# Designing a nanobody against a helix-turn-helix domain protein

The target is a helix-turn-helix domain protein from Planctomycetia.

Target sequence, possibly one domain of the protein: MQNQARSNVLLVNAREAATMLAVSPRKLWAMTFEETPSLPYVRCGRLVRYSPNDLRRWIDVQRKGGDNDE

Starting nanobody, numbered sequentially rather than by an antibody scheme: EVQLLESGGGLVQAGDSLRLSCAASGRTDDTFAMGWFRQAPGKEREFVAAIDLFGGSTYYADSVKGRFTISRDNAKNTVYLQMNSLKPEDTAIYYCAAQLANDFTVSYEPDEYDYWGQGTQVTVSS

Backbone model:
């Protein structure tokens, strides 16, 4: 019944994004609003949302000491 | 799970001040905002004030701006509501509430708050 629900989601909320990045919600807030380069987000009215694809691209920019992306 | 415990309510005269406290315990690292709502007899619960626990921004209902101040003590996981120049229309049960970090935006709506205290009575006599 509940299969594929997350694979159909285009945006996630802040608590979900923090879990995906393995950081606290407070750290996610700082990454979004205080730190540079900023974590990209989407504002839907007053709501803050994150694109999993944007999070993946952001991770690639942060990568150090590893192989090239494939 | 977050537990909220209010204190500081009571009976005061118009023009007096009163300070409410709300201590949060349990798993508080997911809490984005804490605030206060109030409910007078026969009325719905209404927003009073809130503070963003990450960025520190404060928010007030128009009816209390300039008279009430919300503040926090992170070392104690405690939020305070300093209520100055109290009026009889401030008489209500005051509830502490906590909002989870889903949206990073403080809400004025009671149904957006995830945890609630038991309430503390504030009565302002003329």
């Amino acid at each position: 019944m509940q299969n594929q629900a997350r694979s159909n989601v285009l945006l996630v909320n802040a608590r979900e994004a923090a879990t995906m990045l393995a950081v606290s919600p407070r750290k996610l807030w700082a990454m979004t609003f205080e730190e540079t380069p900023s974590l990209p987000y989407v504002r839907c009215g007053r709501l803050v949302r994150y694109s999993p694809n944007d999070l993946r691209r952001w991770i690639d920019v942060q990568r150090k000491g590893g192989d090239n992306d494939e | 799970e977050v537990q909220l415990l209010e204190s500081g309510g009571g009976l005061v005269q118009a023009g007096d001040s009163l300070r409410l406290s709300c201590a949060a315990s349990g798993r508080t690292d997911d809490t984005f905002a804490m605030g206060w709502f109030r409910q007078a007899p026969g009325k719905e619960r209404e927003f009073v004030a809130a503070i963003d626990l990450f960025g520190g921004s404060t928010y007030y209902a128009d009816s209390v701006k300039g008279r009430f101040t919300i503040s926090r003590d992170n070392a104690k996981n405690t939020v305070y509501l300093q209520m100055n120049s109290l009026k009889p229309e401030d008489t209500a049960i005051y509830y502490c509430a906590a909002q989870l970090a889903n949206d990073f935006t403080v809400s004025y709506e009671p149904d957006e708050y995830d945890y609630w205290g038991q309430g503390t009575q504030v009565t302002v006599s003329s």

All structures and binding outcomes here are computational predictions, and none has been measured.

## 1. Thr105 to Val

The candidate carrying Thr105 to Val is predicted to bind on par with the parent sequence, meaning the best design so far. In the binder's CDR3 loop, Thr105 rests against target Arg46 and hydrogen bonds to its backbone. Valine has a similar shape but no hydroxyl, so it gives up that bond while packing against both Arg46 and Leu47. Binder Asp30 and Ala101 also pick up contact with target Pro25. The gains and the loss may cancel, and the parent is unchanged.

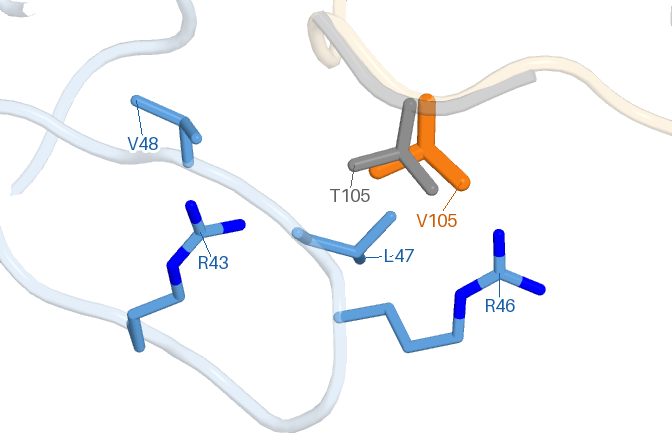
Thr105 to Val near target Arg46, Leu47 and Val48, with the old side chain gray, the new one orange and target residues blue. Dashes in these pictures mark polar contacts in a single prediction; some don't hold up in repeat predictions, and the text doesn't count them.

## 2. Gln99 to Glu

When Gln99 to Glu is modeled, the complex is stabilized. Neither side chain holds a steady contact with the target from this CDR3 position, and the only change at the interface is that binder Phe104 loses touch with target Phe33. The contacts do not explain the gain, though an added negative charge might suit a target surface with several arginines. Glu99 joins the parent sequence.

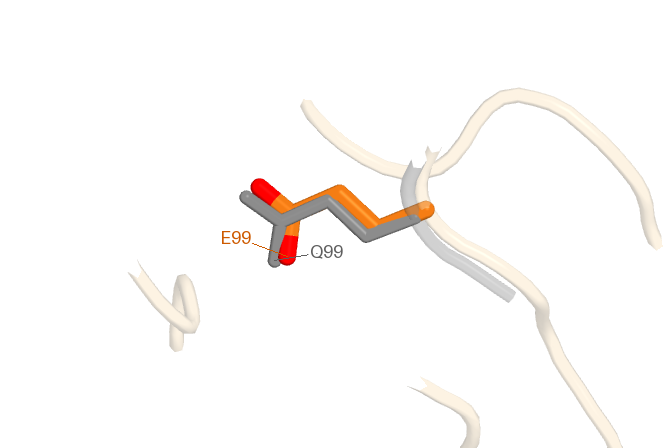
Gln99 to Glu, with no target residue close enough to be drawn.

## 3. Phe32 to Trp and Phe104 to Asn

When Phe32 to Trp and Phe104 to Asn are introduced together, predicted binding declines sharply. In the parent, Phe32 of CDR1 leans on target Trp29, while Phe104 of CDR3 nestles among target Ala14, Leu28, Trp29, Val48 and Tyr50. The candidate cannot be placed reliably on the target, so it offers no new contacts to inspect. Small, polar asparagine seems a poor match for that hydrophobic pocket, but tryptophan could also crowd position 32. Neither swap is kept.

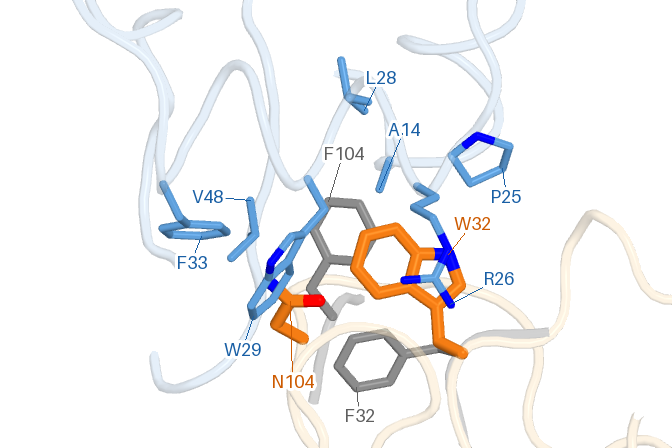
Phe104 to Asn and Phe32 to Trp, overlaid on the parent's pose, near target Ala14, Leu28, Trp29, Phe33 and Val48.

## 4. Asn102 to Pro

Asn102 to Pro probably leaves the binder holding the target far less tightly, according to the model. In the parent, this CDR3 residue makes a main-chain hydrogen bond with the main chain of target Ala14. With proline, no dependable binding arrangement emerges. Proline lacks an amide hydrogen and restricts backbone angles, and either property could spoil a contact made through the backbone. Asn102 stays.

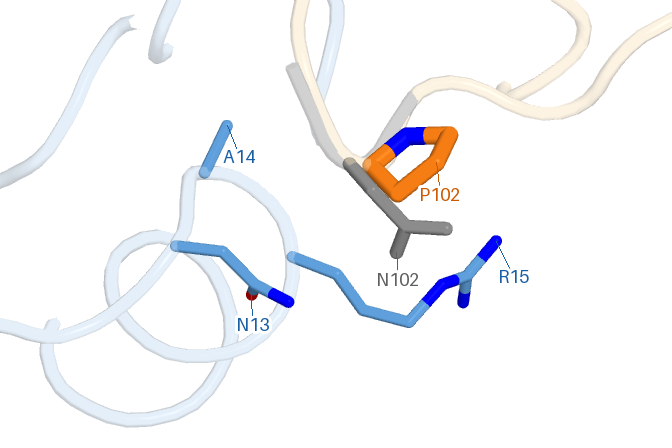
Asn102 to Pro beside target Asn13, Ala14 and Arg15.

## 5. Phe32 to Ile

The candidate with Phe32 to Ile is expected to bind much more loosely than the parent. Phenylalanine reaches target Trp29, whereas isoleucine makes no lasting contact. In CDR3, binder Asp103 loses its backbone hydrogen bond with target Val48, although binder Phe104 regains target Phe33. Hydrophobic character alone appears insufficient at position 32, where the reach and flat face of the ring probably matter. The swap is dropped.

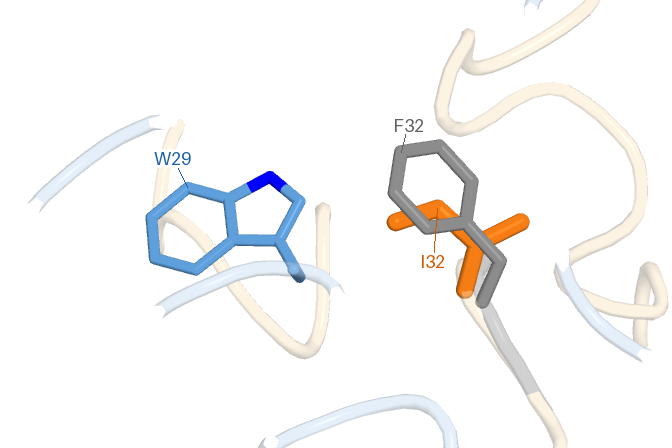
Phe32 to Ile beside target Trp29.

## 6. Phe54 to Tyr and Phe104 to Ala

When Phe54 to Tyr and Phe104 to Ala are modeled together, the complex is strongly destabilized. The parent's Phe54, in CDR2, lies against Pro25, Arg26 and Trp29 on a target helix. Tyrosine adds a hydroxyl to that ring, while alanine removes the ring that fills the pocket around position 104. The candidate's position on the target is uncertain. An emptied pocket is a plausible cause, but the two effects cannot be separated, and both phenylalanines remain.

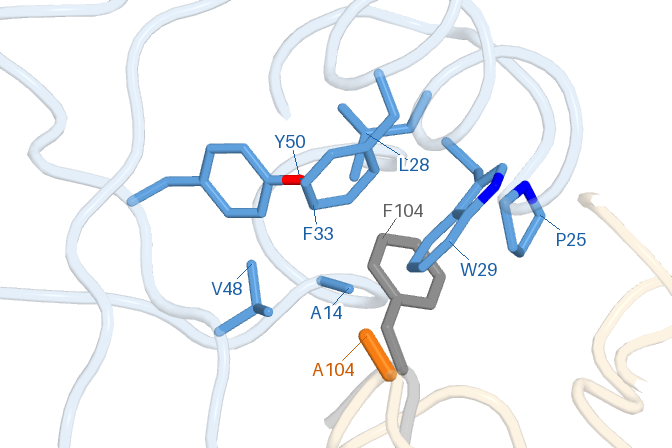
Phe104 to Ala among target Ala14, Leu28, Trp29, Phe33, Val48 and Tyr50.

## 7. Phe54 to Asn

When Phe54 to Asn is introduced into the parent, predicted binding falls steeply. Phenylalanine covers target Pro25, Arg26 and Trp29, and with asparagine the model finds no convincing way to seat the binder. This swap comes alone, so position 54 clearly matters to the prediction. A short amide probably cannot replace a broad nonpolar face against the proline and tryptophan rings. The parent stands.

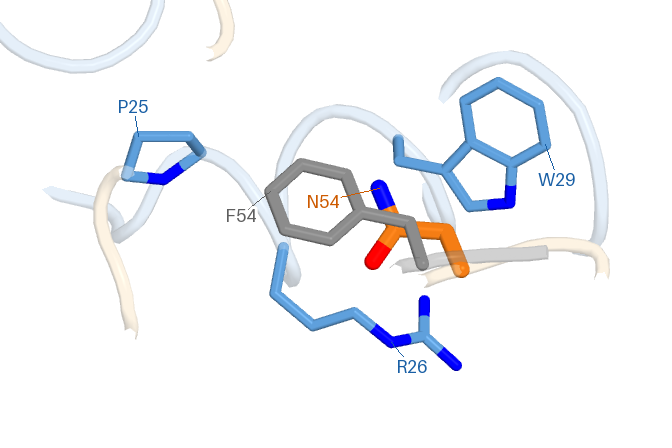
Phe54 to Asn near target Pro25, Arg26 and Trp29.

## 8. Leu53 to Val

Leu53 to Val is expected to leave the binder gripping the target far less tightly. Leu53, in CDR2, hydrogen bonds through its backbone to target Arg26, and the valine candidate has no trustworthy bound structure. Valine has the same backbone groups, so that contact does not readily explain the loss. Its branch close to the main chain may disturb the loop that presents binder Phe54. Leucine is retained.

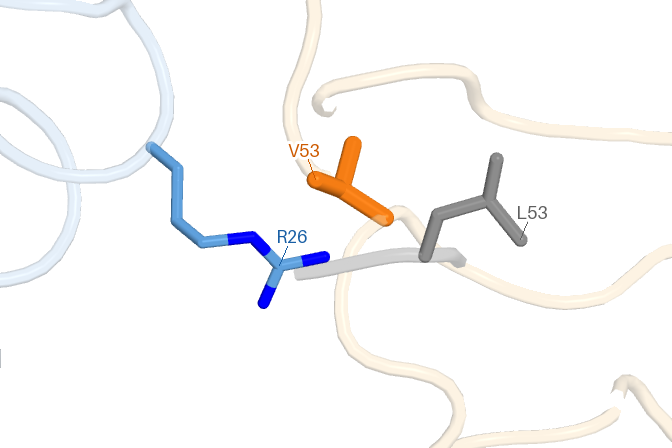
Leu53 to Val, overlaid on the parent's pose, near target Arg26.

## 9. Leu53 to Gln and Asn102 to Tyr

The candidate combining Leu53 to Gln with Asn102 to Tyr is predicted to be a much looser binder than the parent. Both original residues meet the target through their backbones, Leu53 at target Arg26 and Asn102 at target Ala14. Glutamine makes the first position polar, and tyrosine makes the second bulky. Either might unsettle its loop, but with no reliable model of the complex the cause stays open. Neither is carried forward.

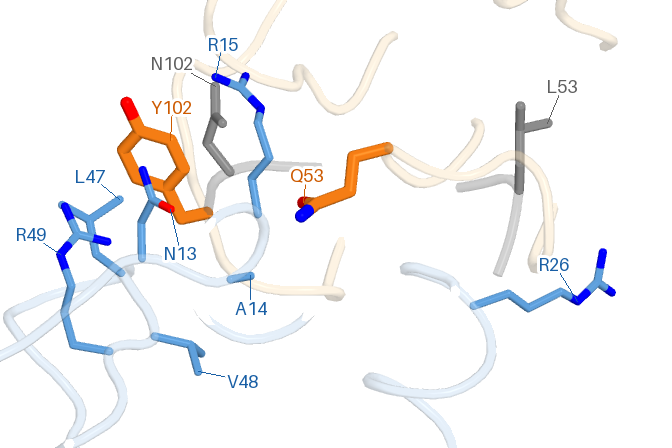
Asn102 to Tyr and Leu53 to Gln, with target residues including Ala14, Arg15 and Arg26.

## 10. Leu100 to Phe and Asn102 to Gly

When Leu100 to Phe and Asn102 to Gly are modeled together, the complex is destabilized. Leu100, in CDR3, packs against target Arg15, which phenylalanine only grazes. Gly102 preserves the backbone bond with target Ala14, and binder Ala101 gains contact with target Pro25. Poorer packing at Arg15 or a floppier loop with glycine could each account for the decline. The parent keeps both original residues.

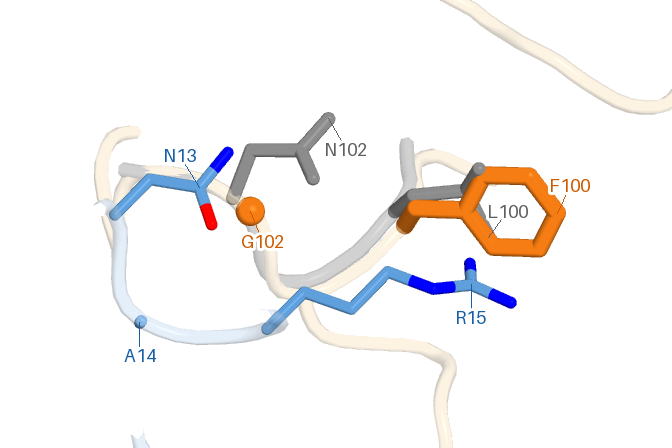
Asn102 to Gly and Leu100 to Phe near target Asn13, Ala14 and Arg15.

## 11. Leu53 to Phe

When Leu53 to Phe is introduced, predicted binding holds about steady. The backbone bond to target Arg26 disappears, and phenylalanine forms no stable contact in its place. Binder Thr105 also loses its hydrogen bond and packing with target Arg46. These contacts therefore seem dispensable here. Like leucine and unlike valine, phenylalanine is unbranched at its first side-chain carbon, which fits the idea that position 53 influences loop shape. With no gain, the swap is not adopted.

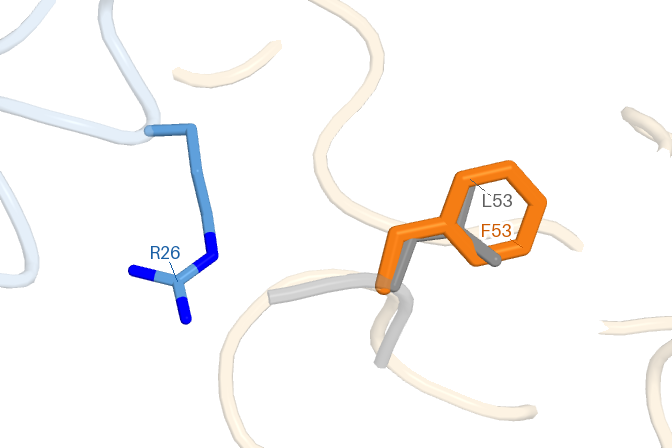
Leu53 to Phe near target Arg26.

## 12. Asp52 to Arg

Asp52 to Arg probably leaves the binder holding the target more tightly, by the model's estimate. The short aspartate in CDR2 only brushes target Trp29, while arginine packs against it. Arginine offers both reach and a flat, positively charged end that can interact favorably with an aromatic ring, and that combination may explain the gain. Arg52 enters the parent sequence alongside Glu99.

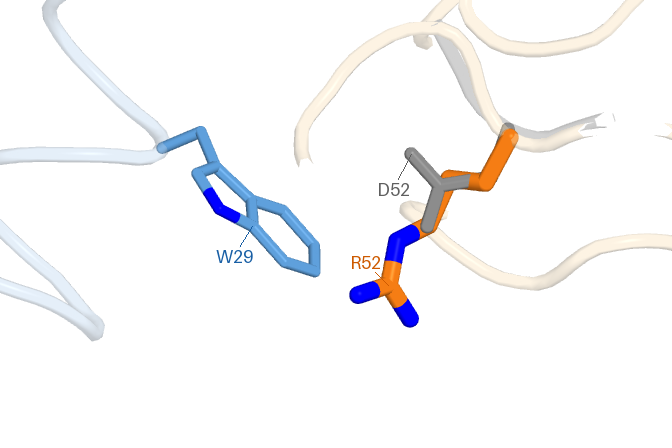
Asp52 to Arg beside target Trp29.

## 13. Asp30 to Gly

The candidate with Asp30 to Gly is predicted to bind more loosely than the parent. From CDR1, Asp30 forms a salt bridge with target Arg15 and packs against target Pro25. Glycine has no side chain, so the bridge vanishes and only a faint touch on Pro25 remains. The charge pair likely contributes, although lost packing and added flexibility may also count. Asp30 is kept.

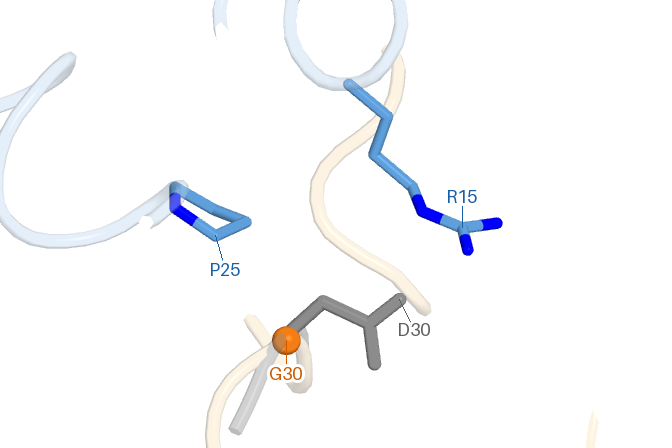
Asp30 to Gly near target Arg15 and Pro25.

## 14. Thr31 to Val and Thr105 to Val

When Thr31 to Val and Thr105 to Val are modeled together, the complex is stabilized. Position 31, in CDR1, has no persistent target contact with either residue. Val105 still packs against target Arg46 but lacks threonine's hydrogen bond, so the contacts do not explain the improvement. Val105 alone was neutral in candidate 1, but that parent lacked Glu99 and Arg52, so Val31 cannot simply take the credit. Both swaps join the parent sequence.

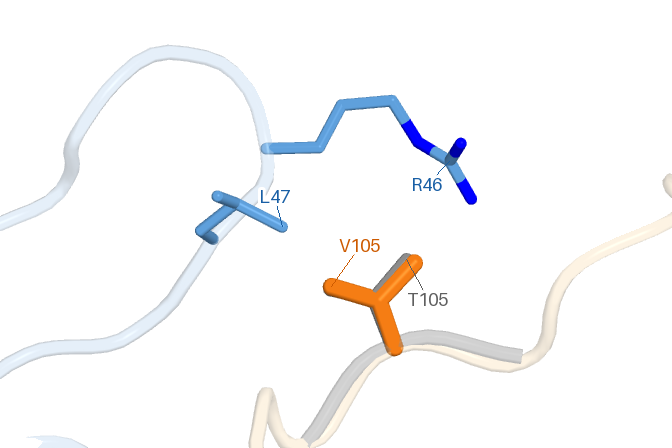
Thr105 to Val beside target Arg46 and Leu47.

## 15. Phe54 to Asn

When Phe54 to Asn is introduced into the updated parent, predicted binding drops sharply. Phenylalanine still spans target Pro25, Arg26 and Trp29, and asparagine again yields no credible placement of the binder. The swaps gathered since candidate 7, including the extra packing of binder Arg52 on target Trp29, apparently cannot make up for the missing ring. Phe54 stays.

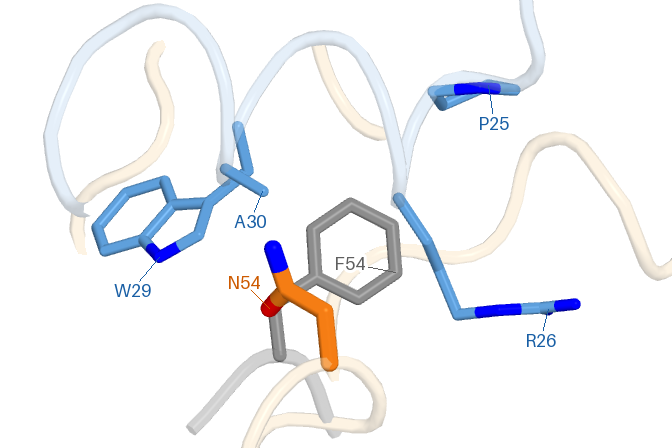
Phe54 to Asn near target Pro25, Arg26, Trp29 and Ala30.

## 16. Arg52 to Leu and Asn102 to Glu

Together, Arg52 to Leu and Asn102 to Glu are expected to leave the binder attached far less tightly. Leu52 still packs on target Trp29. Glu102 keeps the backbone bond with target Ala14 and adds packing and a salt bridge with target Arg15. However, Arg15 loses three binder partners: the Asp30 salt bridge, the Leu100 packing and the Ala101 backbone bond. Asp30 now touches target Pro25 instead.

Glutamate may be competing for an arginine that was already well engaged, so a new salt bridge need not be a net gain. Losing the charge at position 52 could also contribute. Both swaps are discarded.

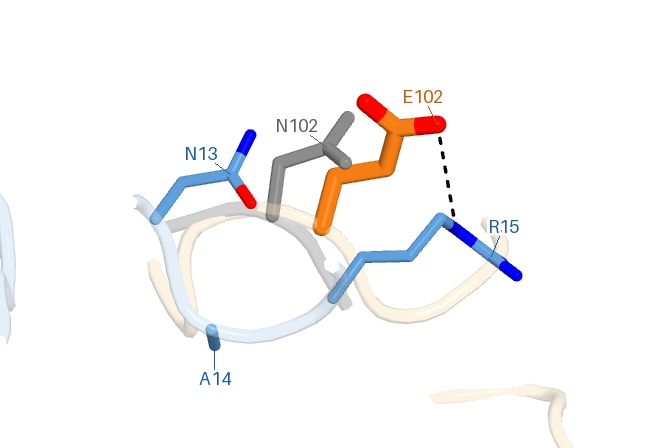
Asn102 to Glu near target Asn13, Ala14 and Arg15.

## 17. Phe54 to Trp

The candidate with Phe54 to Trp is computed to bind much more loosely than the parent. Tryptophan touches the same target residues as phenylalanine: Pro25, Arg26 and Trp29. The losses appear in CDR3, where Leu100 no longer packs on target Arg15 and Ala101 loses its backbone bond with it. The larger ring may shift the whole binder, preserving local contacts at the expense of distant ones. The parent is unchanged.

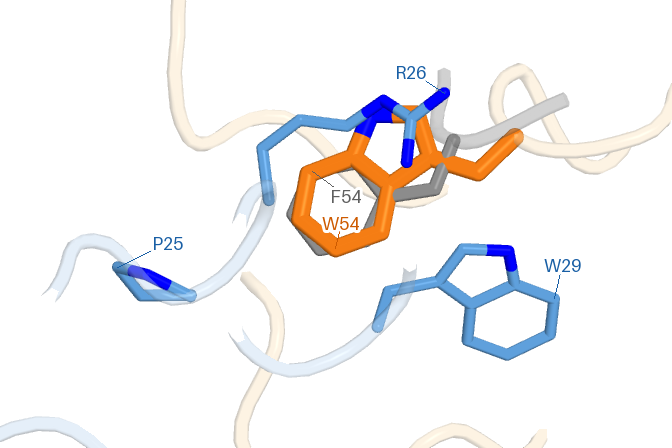
Phe54 to Trp near target Pro25, Arg26 and Trp29.

## 18. Arg52 to Phe and Val105 to Met

When Arg52 to Phe and Val105 to Met are modeled together, the complex is greatly destabilized. Phe52 maintains contact with target Trp29, and Met105 reaches target Leu47 as well as Arg46. Elsewhere, binder Asp30 trades its salt bridge with target Arg15 for packing on Pro25. Binder Phe32 leaves target Trp29, and binder Asp103 loses its backbone bond with target Val48. The new ring may displace Phe32, or methionine may push CDR3 off the target strand. Neither swap is isolated, and neither is kept.

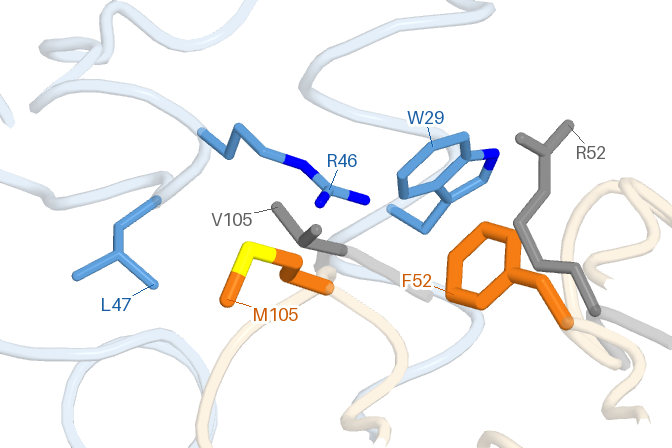
Val105 to Met and Arg52 to Phe near target Trp29, Arg46 and Leu47.

## What this target wants from a binder

The best design is candidate 14, which carries Thr31 to Val, Asp52 to Arg, Gln99 to Glu and Thr105 to Val. It is predicted to bind far better than the starting nanobody, and its interface is modeled with confidence.

Final sequence: EVQLLESGGGLVQAGDSLRLSCAASGRTDDVFAMGWFRQAPGKEREFVAAIRLFGGSTYYADSVKGRFTISRDNAKNTVYLQMNSLKPEDTAIYYCAAELANDFVVSYEPDEYDYWGQGTQVTVSS

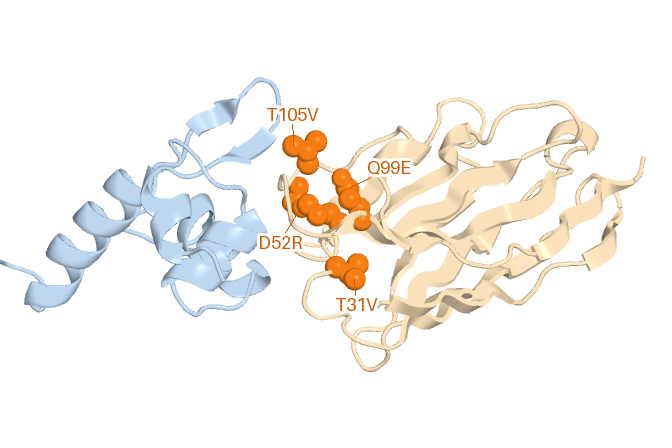
The whole final complex, with the target pale blue, the binder pale orange and side chains that differ from the start as orange spheres.

The predictions favor a cluster of binder side chains around target Trp29. Phe54 covers it along with target Pro25 and Arg26, and neither a small polar residue nor a larger ring substitutes. Phe32 and the long, charged Arg52 also pack against it. Phe104 fills the adjoining hydrophobic pocket, although its replacements were tested only alongside other swaps.

At target Arg15, the models favor an acidic Asp30, nonpolar packing from Leu100 and a backbone bond from Ala101, with the backbone of Asn102 holding target Ala14. Along the target strand, binder Asp103 packs on Leu47, bonds to the Val48 backbone and pairs with the charge of Arg49. Binder Val105 and the backbone of Val106 meet target Arg46. Glu99 and Val31 belong to the favored design without steady contacts of their own.

The predictions argue against shrinking the interface phenylalanines, enlarging Phe54 to tryptophan, removing the Asp30 side chain, or placing valine at 53 or proline at 102. They also warn against judging a swap by its own contacts, since a candidate can gain one locally while losing the network around target Arg15 or the bond to the target strand.